Nanobody variants against an archaeal bis(5'-nucleosyl)-tetraphosphatase

The target is an archaeal asymmetrical bis(5'-nucleosyl)-tetraphosphatase, or possibly one domain of it. The binder is a 120-residue nanobody.

Target sequence: MGREISAAAVVYYEKQFLLLKYELGHWEFVKGHVEEGESPKDTVMRELREETGITEAKLMDGFKETYDYFFKKEGETIYKKVYCFLIRSETEKVELSFEHVDYRWLPFEKAIEKATYKNAKTILRKAKKFLELKTK

Starting binder: QVQLVESGGGLVQAGGSLRLSCAASGFTSSISRMGWYRQAPGKQRELVAAISRVGRTRYADFVEGRFTISRGNAKNTVYLQMNSLSVEDTAVYYCATLVYYPPDSHSIYWGQGTQVTVSS

Folding the sequences together gives this model.
Amino acid sequence: MGREISAAAVVYYEKQFLLLKYELGHWEFVKGHVEEGESPKDTVMRELREETGITEAKLMDGFKETYDYFFKKEGETIYKKVYCFLIRSETEKVELSFEHVDYRWLPFEKAIEKATYKNAKTILRKAKKFLELKTK
Amino acid sequence: QVQLVESGGGLVQAGGSLRLSCAASGFTSSISRMGWYRQAPGKQRELVAAISRVGRTRYADFVEGRFTISRGNAKNTVYLQMNSLSVEDTAVYYCATLVYYPPDSHSIYWGQGTQVTVSS
């Protein structure tokens, strides 16, 4: 049985959240595999740059959520764990990697509706609550 | 078991041409997108070109019409025709594939890379 560890980011800019569209039609966060020698934090910052071109961003301390599941990959059962982070972007400019066909910056309610999967919706709700508690 | 094999790299004079090929094998799931990235020493890996399973292409701005990505019919093969090469195109070129896995996972697979060296 194989194992994968990924890191994902809720990325926001001025109260709008970033979702990325895959060719199959689903909308998801910035997300990628944790590589050898990386922490999940290292991974999520690298994936942000690689998937969106964003480098002017701050990882928000104190937000750390996870989820896990099993899936089949080329005939092998894989256990997957995803570490989720919250990132504030200083720019709305996005340059997509080859993984994605579209993107949207959306206010919370629209982001919840747009996100395809329950795990992403759950993480968005947690991010919104976290940001409300951090408002100064 | 899954494998990406690049070929076609090498040494070429500035202004010359090369054709890169990448064959993907051992996949039981359909490959969605295929593409080429490159990495020069000390630089970050950057997208060169991508192509969807239906043939829709995308090119990095620096390509400036010089490269053409294509995909074999019903096959897991991708090509990059590179014309009008300059010294700035010297890099290791990597084949990449995107594969979806139900219910909501996907993976990017990378080849080992092929060196392209453009001499003046």

The site consists mostly of strands and loops, where the target's aromatic Tyr22, Tyr69, Phe71, Phe98 and Tyr117 lie among glutamates and lysines. The nanobody engages it mainly through CDR3, with help from CDR1 and CDR2. Numbering is sequential along each chain, with no antibody scheme. All structures and effects on binding here are computed estimates, not measurements.

1. G35Y+R58K yields a binder predicted to grip the target about as firmly as the starting design. In CDR1, Gly35 only grazes target Phe98, and tyrosine finds no lasting partner. In CDR2, Arg58 contacts target Leu96 and the Ser97 backbone, whereas lysine lies against Phe98. Neither change is kept.

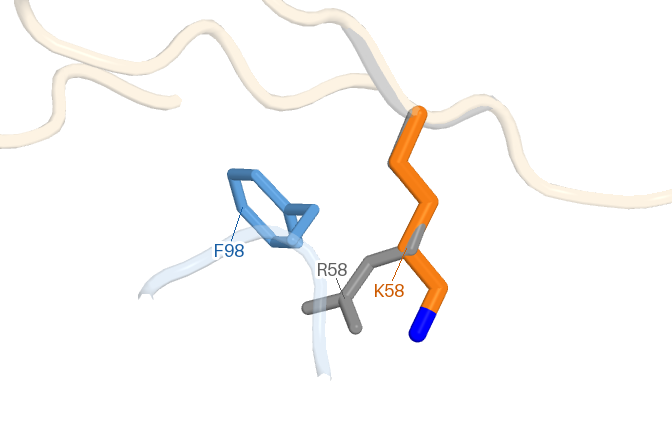
R58K near target Phe98, with the old binder overlaid on the new pose, the old side chain gray, the new one orange and target residues blue. Here and below, any dashes link polar atoms that lie close in one sampled model; a bond that most other predictions lack is treated as absent in the text.

2. One would expect Y100R to bind more weakly than the starting design. In CDR3, Tyr100 rests against target Tyr22, Leu24 and His26 and hydrogen-bonds to the Glu23 backbone. The arginine variant cannot be placed reliably, so a poor match between its charge and this partly nonpolar patch is only an inference. Tyrosine stays.

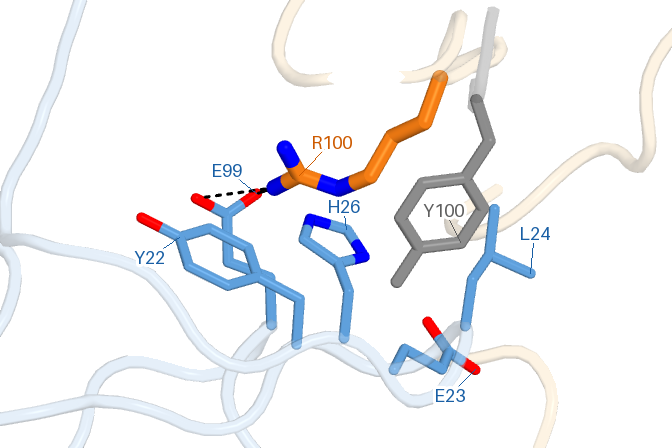
Y100R beside target Tyr22, Glu23, Leu24 and His26.

3. When F27H+S107M is modelled, the complex is about as stable as before. His27 in CDR1 packs against target Glu74, which phenylalanine only brushed, while binder Val2 and Thr28 let go of it. In CDR3, Met107 trades serine's hydrogen bond to target Lys73 for packing on His33. Gains and losses may cancel, and the pair is dropped.

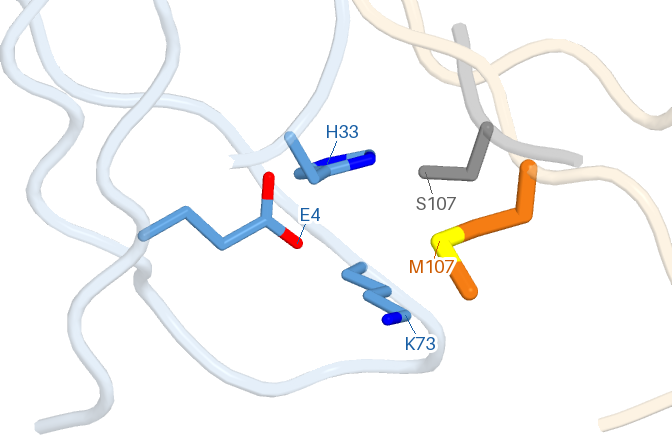
S107M with target Glu4, His33 and Lys73.

4. T28N gives a predicted grip much like that of the starting design. Both threonine and asparagine hydrogen-bond to target Glu74 from this CDR1 position, and the bond from the binder's backbone survives, which may explain the tolerance. Thr28 is retained.

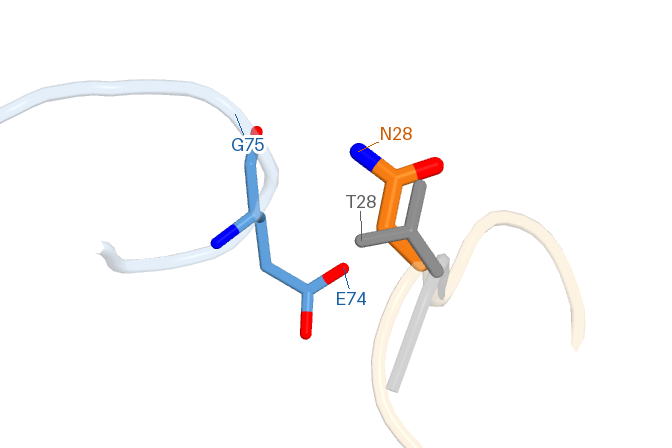
T28N beside target Glu74 and Gly75.

5. Y101G is expected to bind far more weakly than the starting design. Tyr101 in CDR3 lies across target Phe71, Lys73 and Glu74, hydrogen-bonding to the last. No dependable pose emerges with glycine, which presumably removes that packing and loosens the loop. The change is discarded.

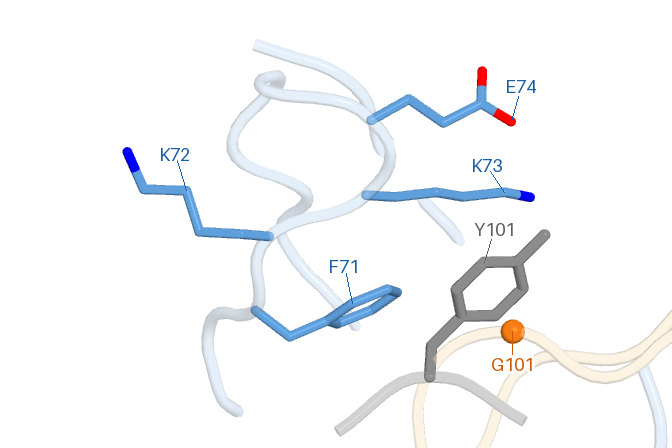
Y101G with target Phe71, Lys73 and Glu74.

6. Modelling R58Y+D104L leaves the stability of the complex essentially unchanged. In CDR3, Asp104 touches target Tyr117 but sits near the like-charged Glu28. Leucine removes that charge, packs against target Tyr69 and Tyr117, and bonds through its backbone to Lys31. Tyr58, however, loses arginine's hold on target Leu96 and Ser97. One change could be masking the other, and neither is carried forward.

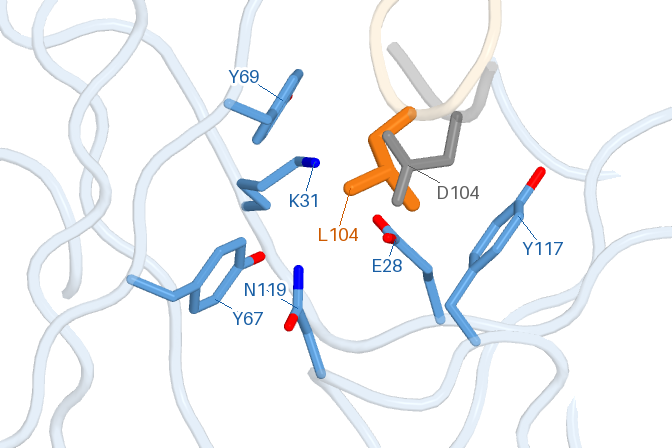
D104L among target Glu28, Lys31, Tyr69 and Tyr117.

7. R33Y+Y101L yields a binder predicted to grip far less firmly than the starting design. Arg33 in CDR1 ordinarily lies against target Phe98 and hydrogen-bonds to its backbone, while binder Tyr101 covers the patch around target Phe71. With both altered and no trustworthy pose, this round cannot assign the loss to either. Both are dropped.

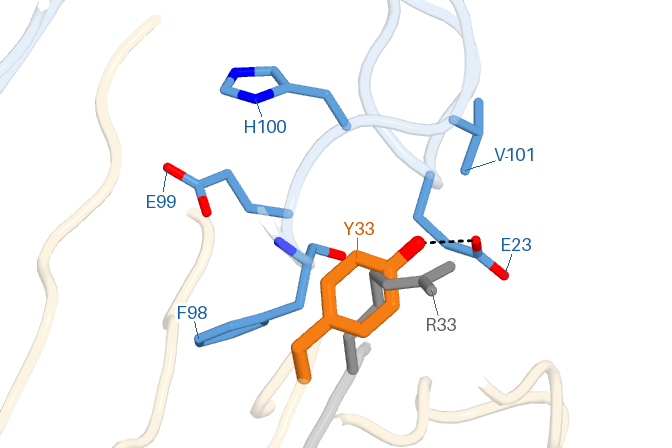
R33Y near target Glu23, Phe98 and Glu99.

8. One would expect L98M to bind about as tightly as the starting design. Methionine preserves this CDR3 leucine's contacts with target Phe98 and Glu99 and also reaches Tyr22, but binder Ile108 comes off target Phe98. Either hydrophobic side chain seems to serve, and leucine stays.

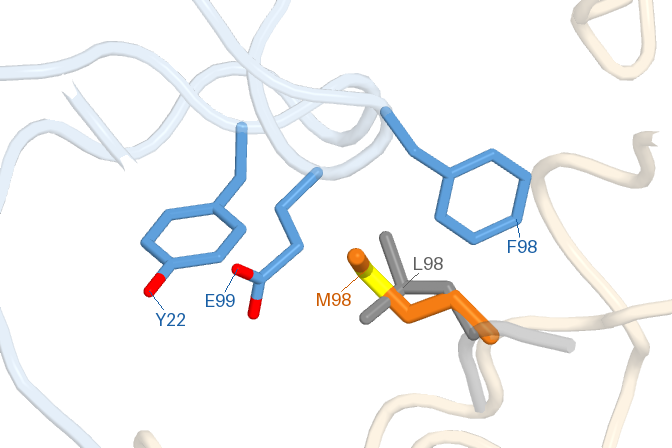
L98M with target Tyr22, Phe98 and Glu99.

9. When S32T+Y101L is modelled, stability hardly shifts. In CDR1, Thr32 exchanges serine's hydrogen bond to target Glu23 for contact with Leu24. Leu101 loses target Glu74 but still covers Phe71 and Lys73, suggesting that bulk matters more here than tyrosine's hydroxyl. That casts suspicion on R33Y in round 7, though it is not tested alone. The pair is not kept.

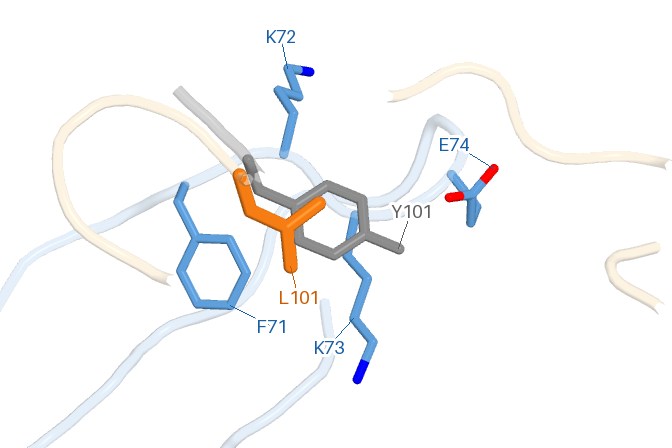
Y101L beside target Phe71, Lys73 and Glu74.

10. Y100Q produces a binder with about the same predicted grip as the starting design. Glutamine gives up target His26 and the Glu23 backbone but still lies against Tyr22 and Leu24, and binder Arg56 gains a salt bridge to target Glu23. The ring appears dispensable, so arginine's trouble in round 2 may be its charge or length. Tyr100 remains.

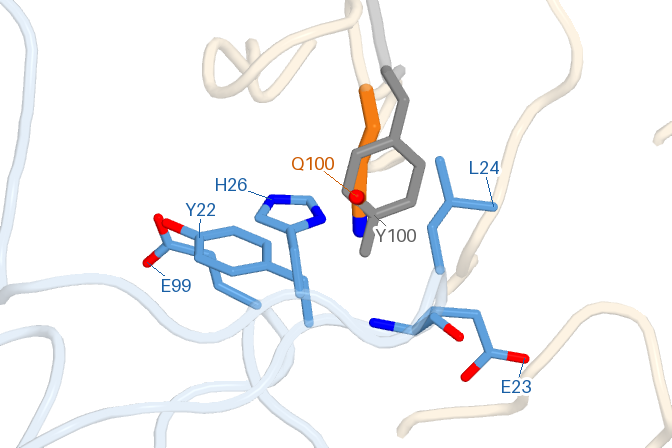
Y100Q with target Tyr22, Glu23, Leu24 and His26.

11. H106R is expected to bind roughly as tightly as the starting design, which is still the best design so far. His106 in CDR3 hydrogen-bonds to target Tyr22 and Glu99. Arginine keeps Tyr22 and swaps Glu99 for the target's Lys31 backbone, apparently an even trade.

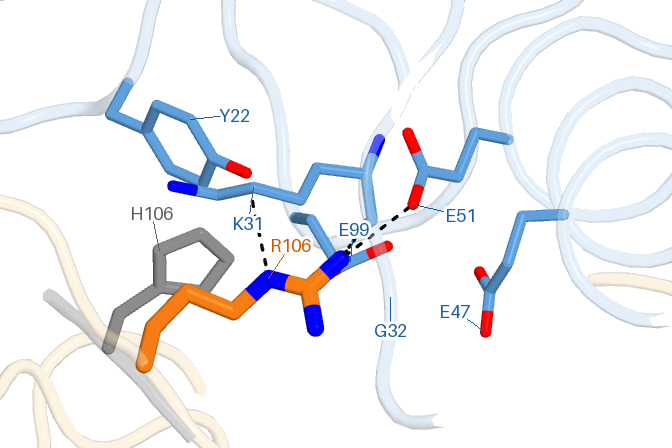
H106R near target Tyr22, Lys31 and Glu99.

12. When D104Q is modelled, the complex is greatly stabilized. Where aspartate faced target Glu28 with a like charge, the neutral amide hydrogen-bonds to Glu28 and Asn119, and packs against Tyr69 as well as Tyr117. Replacing repulsion with polar pairing probably explains the gain, despite hydrogen bonds lost at binder Ser105 and His106. This becomes the best design so far.

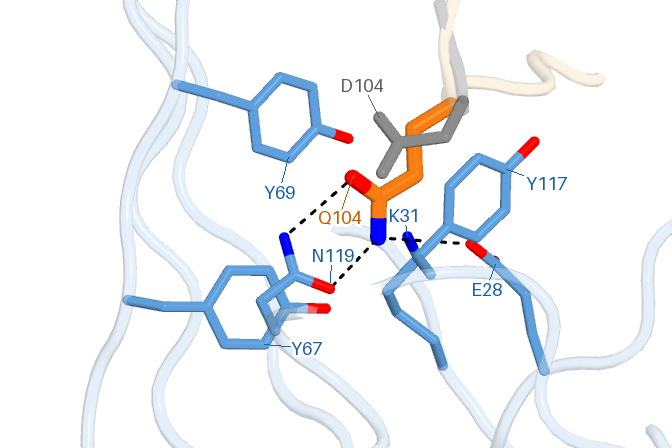
D104Q among target Glu28, Tyr69, Tyr117 and Asn119.

13. Q104M yields a binder predicted to grip less firmly than the best design so far. Methionine still lies against target Tyr69 and Tyr117, and its backbone bonds to Lys31 and Tyr69, but the amide's bonds to Glu28 and Asn119 disappear. Together with leucine in round 6, this suggests that removing the charge is only part of the benefit. Gln104 stays.

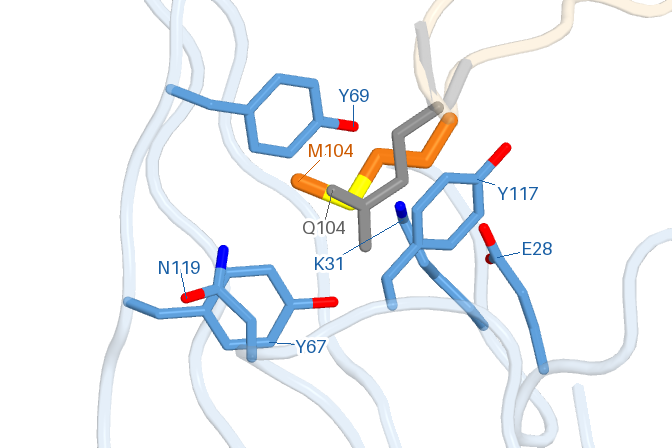
Q104M with target Glu28, Lys31, Tyr69, Tyr117 and Asn119.

14. One would expect A96M to bind about as tightly as the D104Q design. At the base of CDR3, alanine already touches target Phe98, and the longer methionine finds no further partner. The change is not kept.

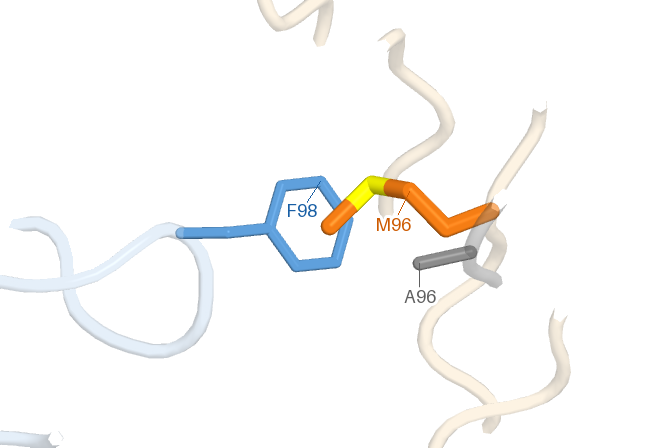
A96M beside target Phe98.

15. S105D stabilizes the modelled complex relative to the D104Q design. Ser105 in CDR3 hydrogen-bonds to target Tyr69 and touches Phe71. Aspartate does both, packs against Tyr69 and adds a salt bridge to target Lys80, which seems to outweigh the nearby like charge of Glu4. The best design so far now carries D104Q+S105D.

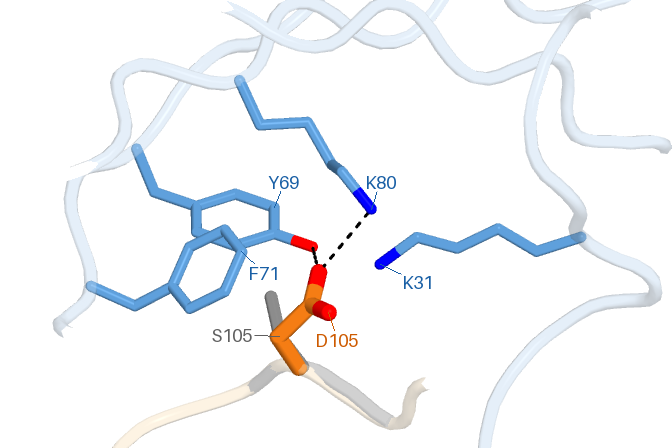
S105D with target Tyr69, Phe71 and Lys80.

16. P103V gives a weaker predicted grip than the best design so far. The backbone of Pro103 in CDR3 hydrogen-bonds to target Tyr117, whereas valine loses that bond and only skims Phe71 and Tyr117. Proline's ring may hold the loop in the shape this bond needs. Pro103 is retained.

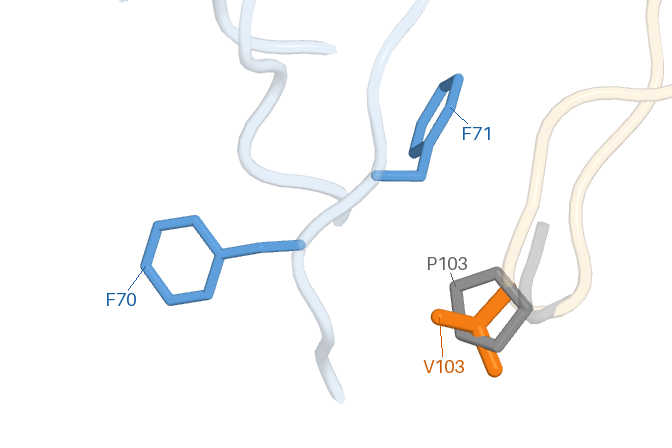
P103V near target Phe70 and Phe71.

17. T97W+I108V is expected to bind more tightly than D104Q+S105D. Both positions lie in CDR3. Trp97, like threonine, scarcely reaches target Phe98, and Val108 sits against target Phe98 and Glu99 as isoleucine did. The contacts do not explain the gain, and neither change can be credited alone. Both are carried forward.

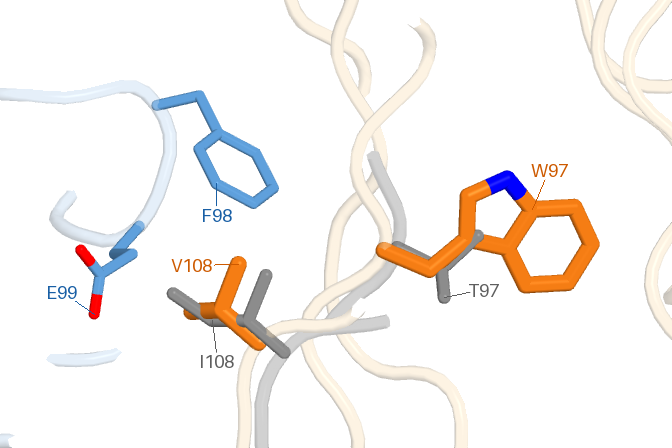
T97W+I108V with target Phe98 and Glu99.

18. When P103M is modelled, the complex is greatly destabilized relative to the best design so far. Methionine packs against target Phe71 but, like valine, loses the backbone bond to Tyr117. Contacts regained by binder Tyr100 and His106 evidently do not compensate, again suggesting that proline shapes the loop. The change is discarded.

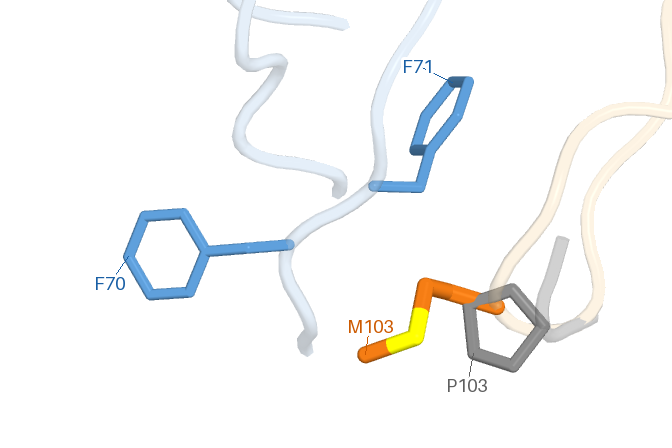
P103M near target Phe70 and Phe71.

The best design overall is T97W+D104Q+S105D+I108V. It is predicted to bind far more tightly than the starting design, and its interface is modelled with confidence.

Final binder: QVQLVESGGGLVQAGGSLRLSCAASGFTSSISRMGWYRQAPGKQRELVAAISRVGRTRYADFVEGRFTISRGNAKNTVYLQMNSLSVEDTAVYYCAWLVYYPPQDHSVYWGQGTQVTVSS

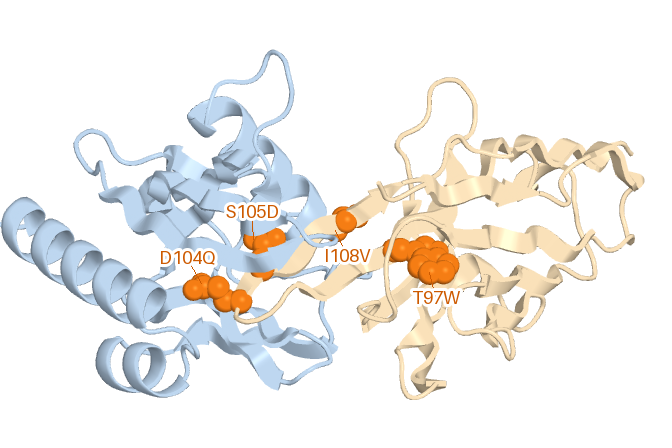
The whole final complex, with the target pale blue, the binder pale orange and side chains that differ from the start as orange spheres.

The predictions favor a binder that surrounds target Phe98, using Arg33, framework Tyr37 and Leu47, and the nonpolar Ala50, Ala96, Leu98 and Val108. Trp97 and Val108 are favored as a pair, for unclear reasons. Binder position 100 suits an uncharged side chain that can lie against target Leu24, and position 101 needs enough bulk to cover target Phe71 and Lys73.

Further along CDR3, they favor proline at 103, with its backbone bond to target Tyr117, a neutral amide at 104 near target Glu28 and Asn119, and an acid at 105 facing target Lys80. Charge is best placed residue by residue, since aspartate is favored at 105 and disfavored next door at 104. The predictions also argue against arginine at 100, glycine at 101, valine or methionine at 103, methionine in place of Gln104, and the R33Y+Y101L combination.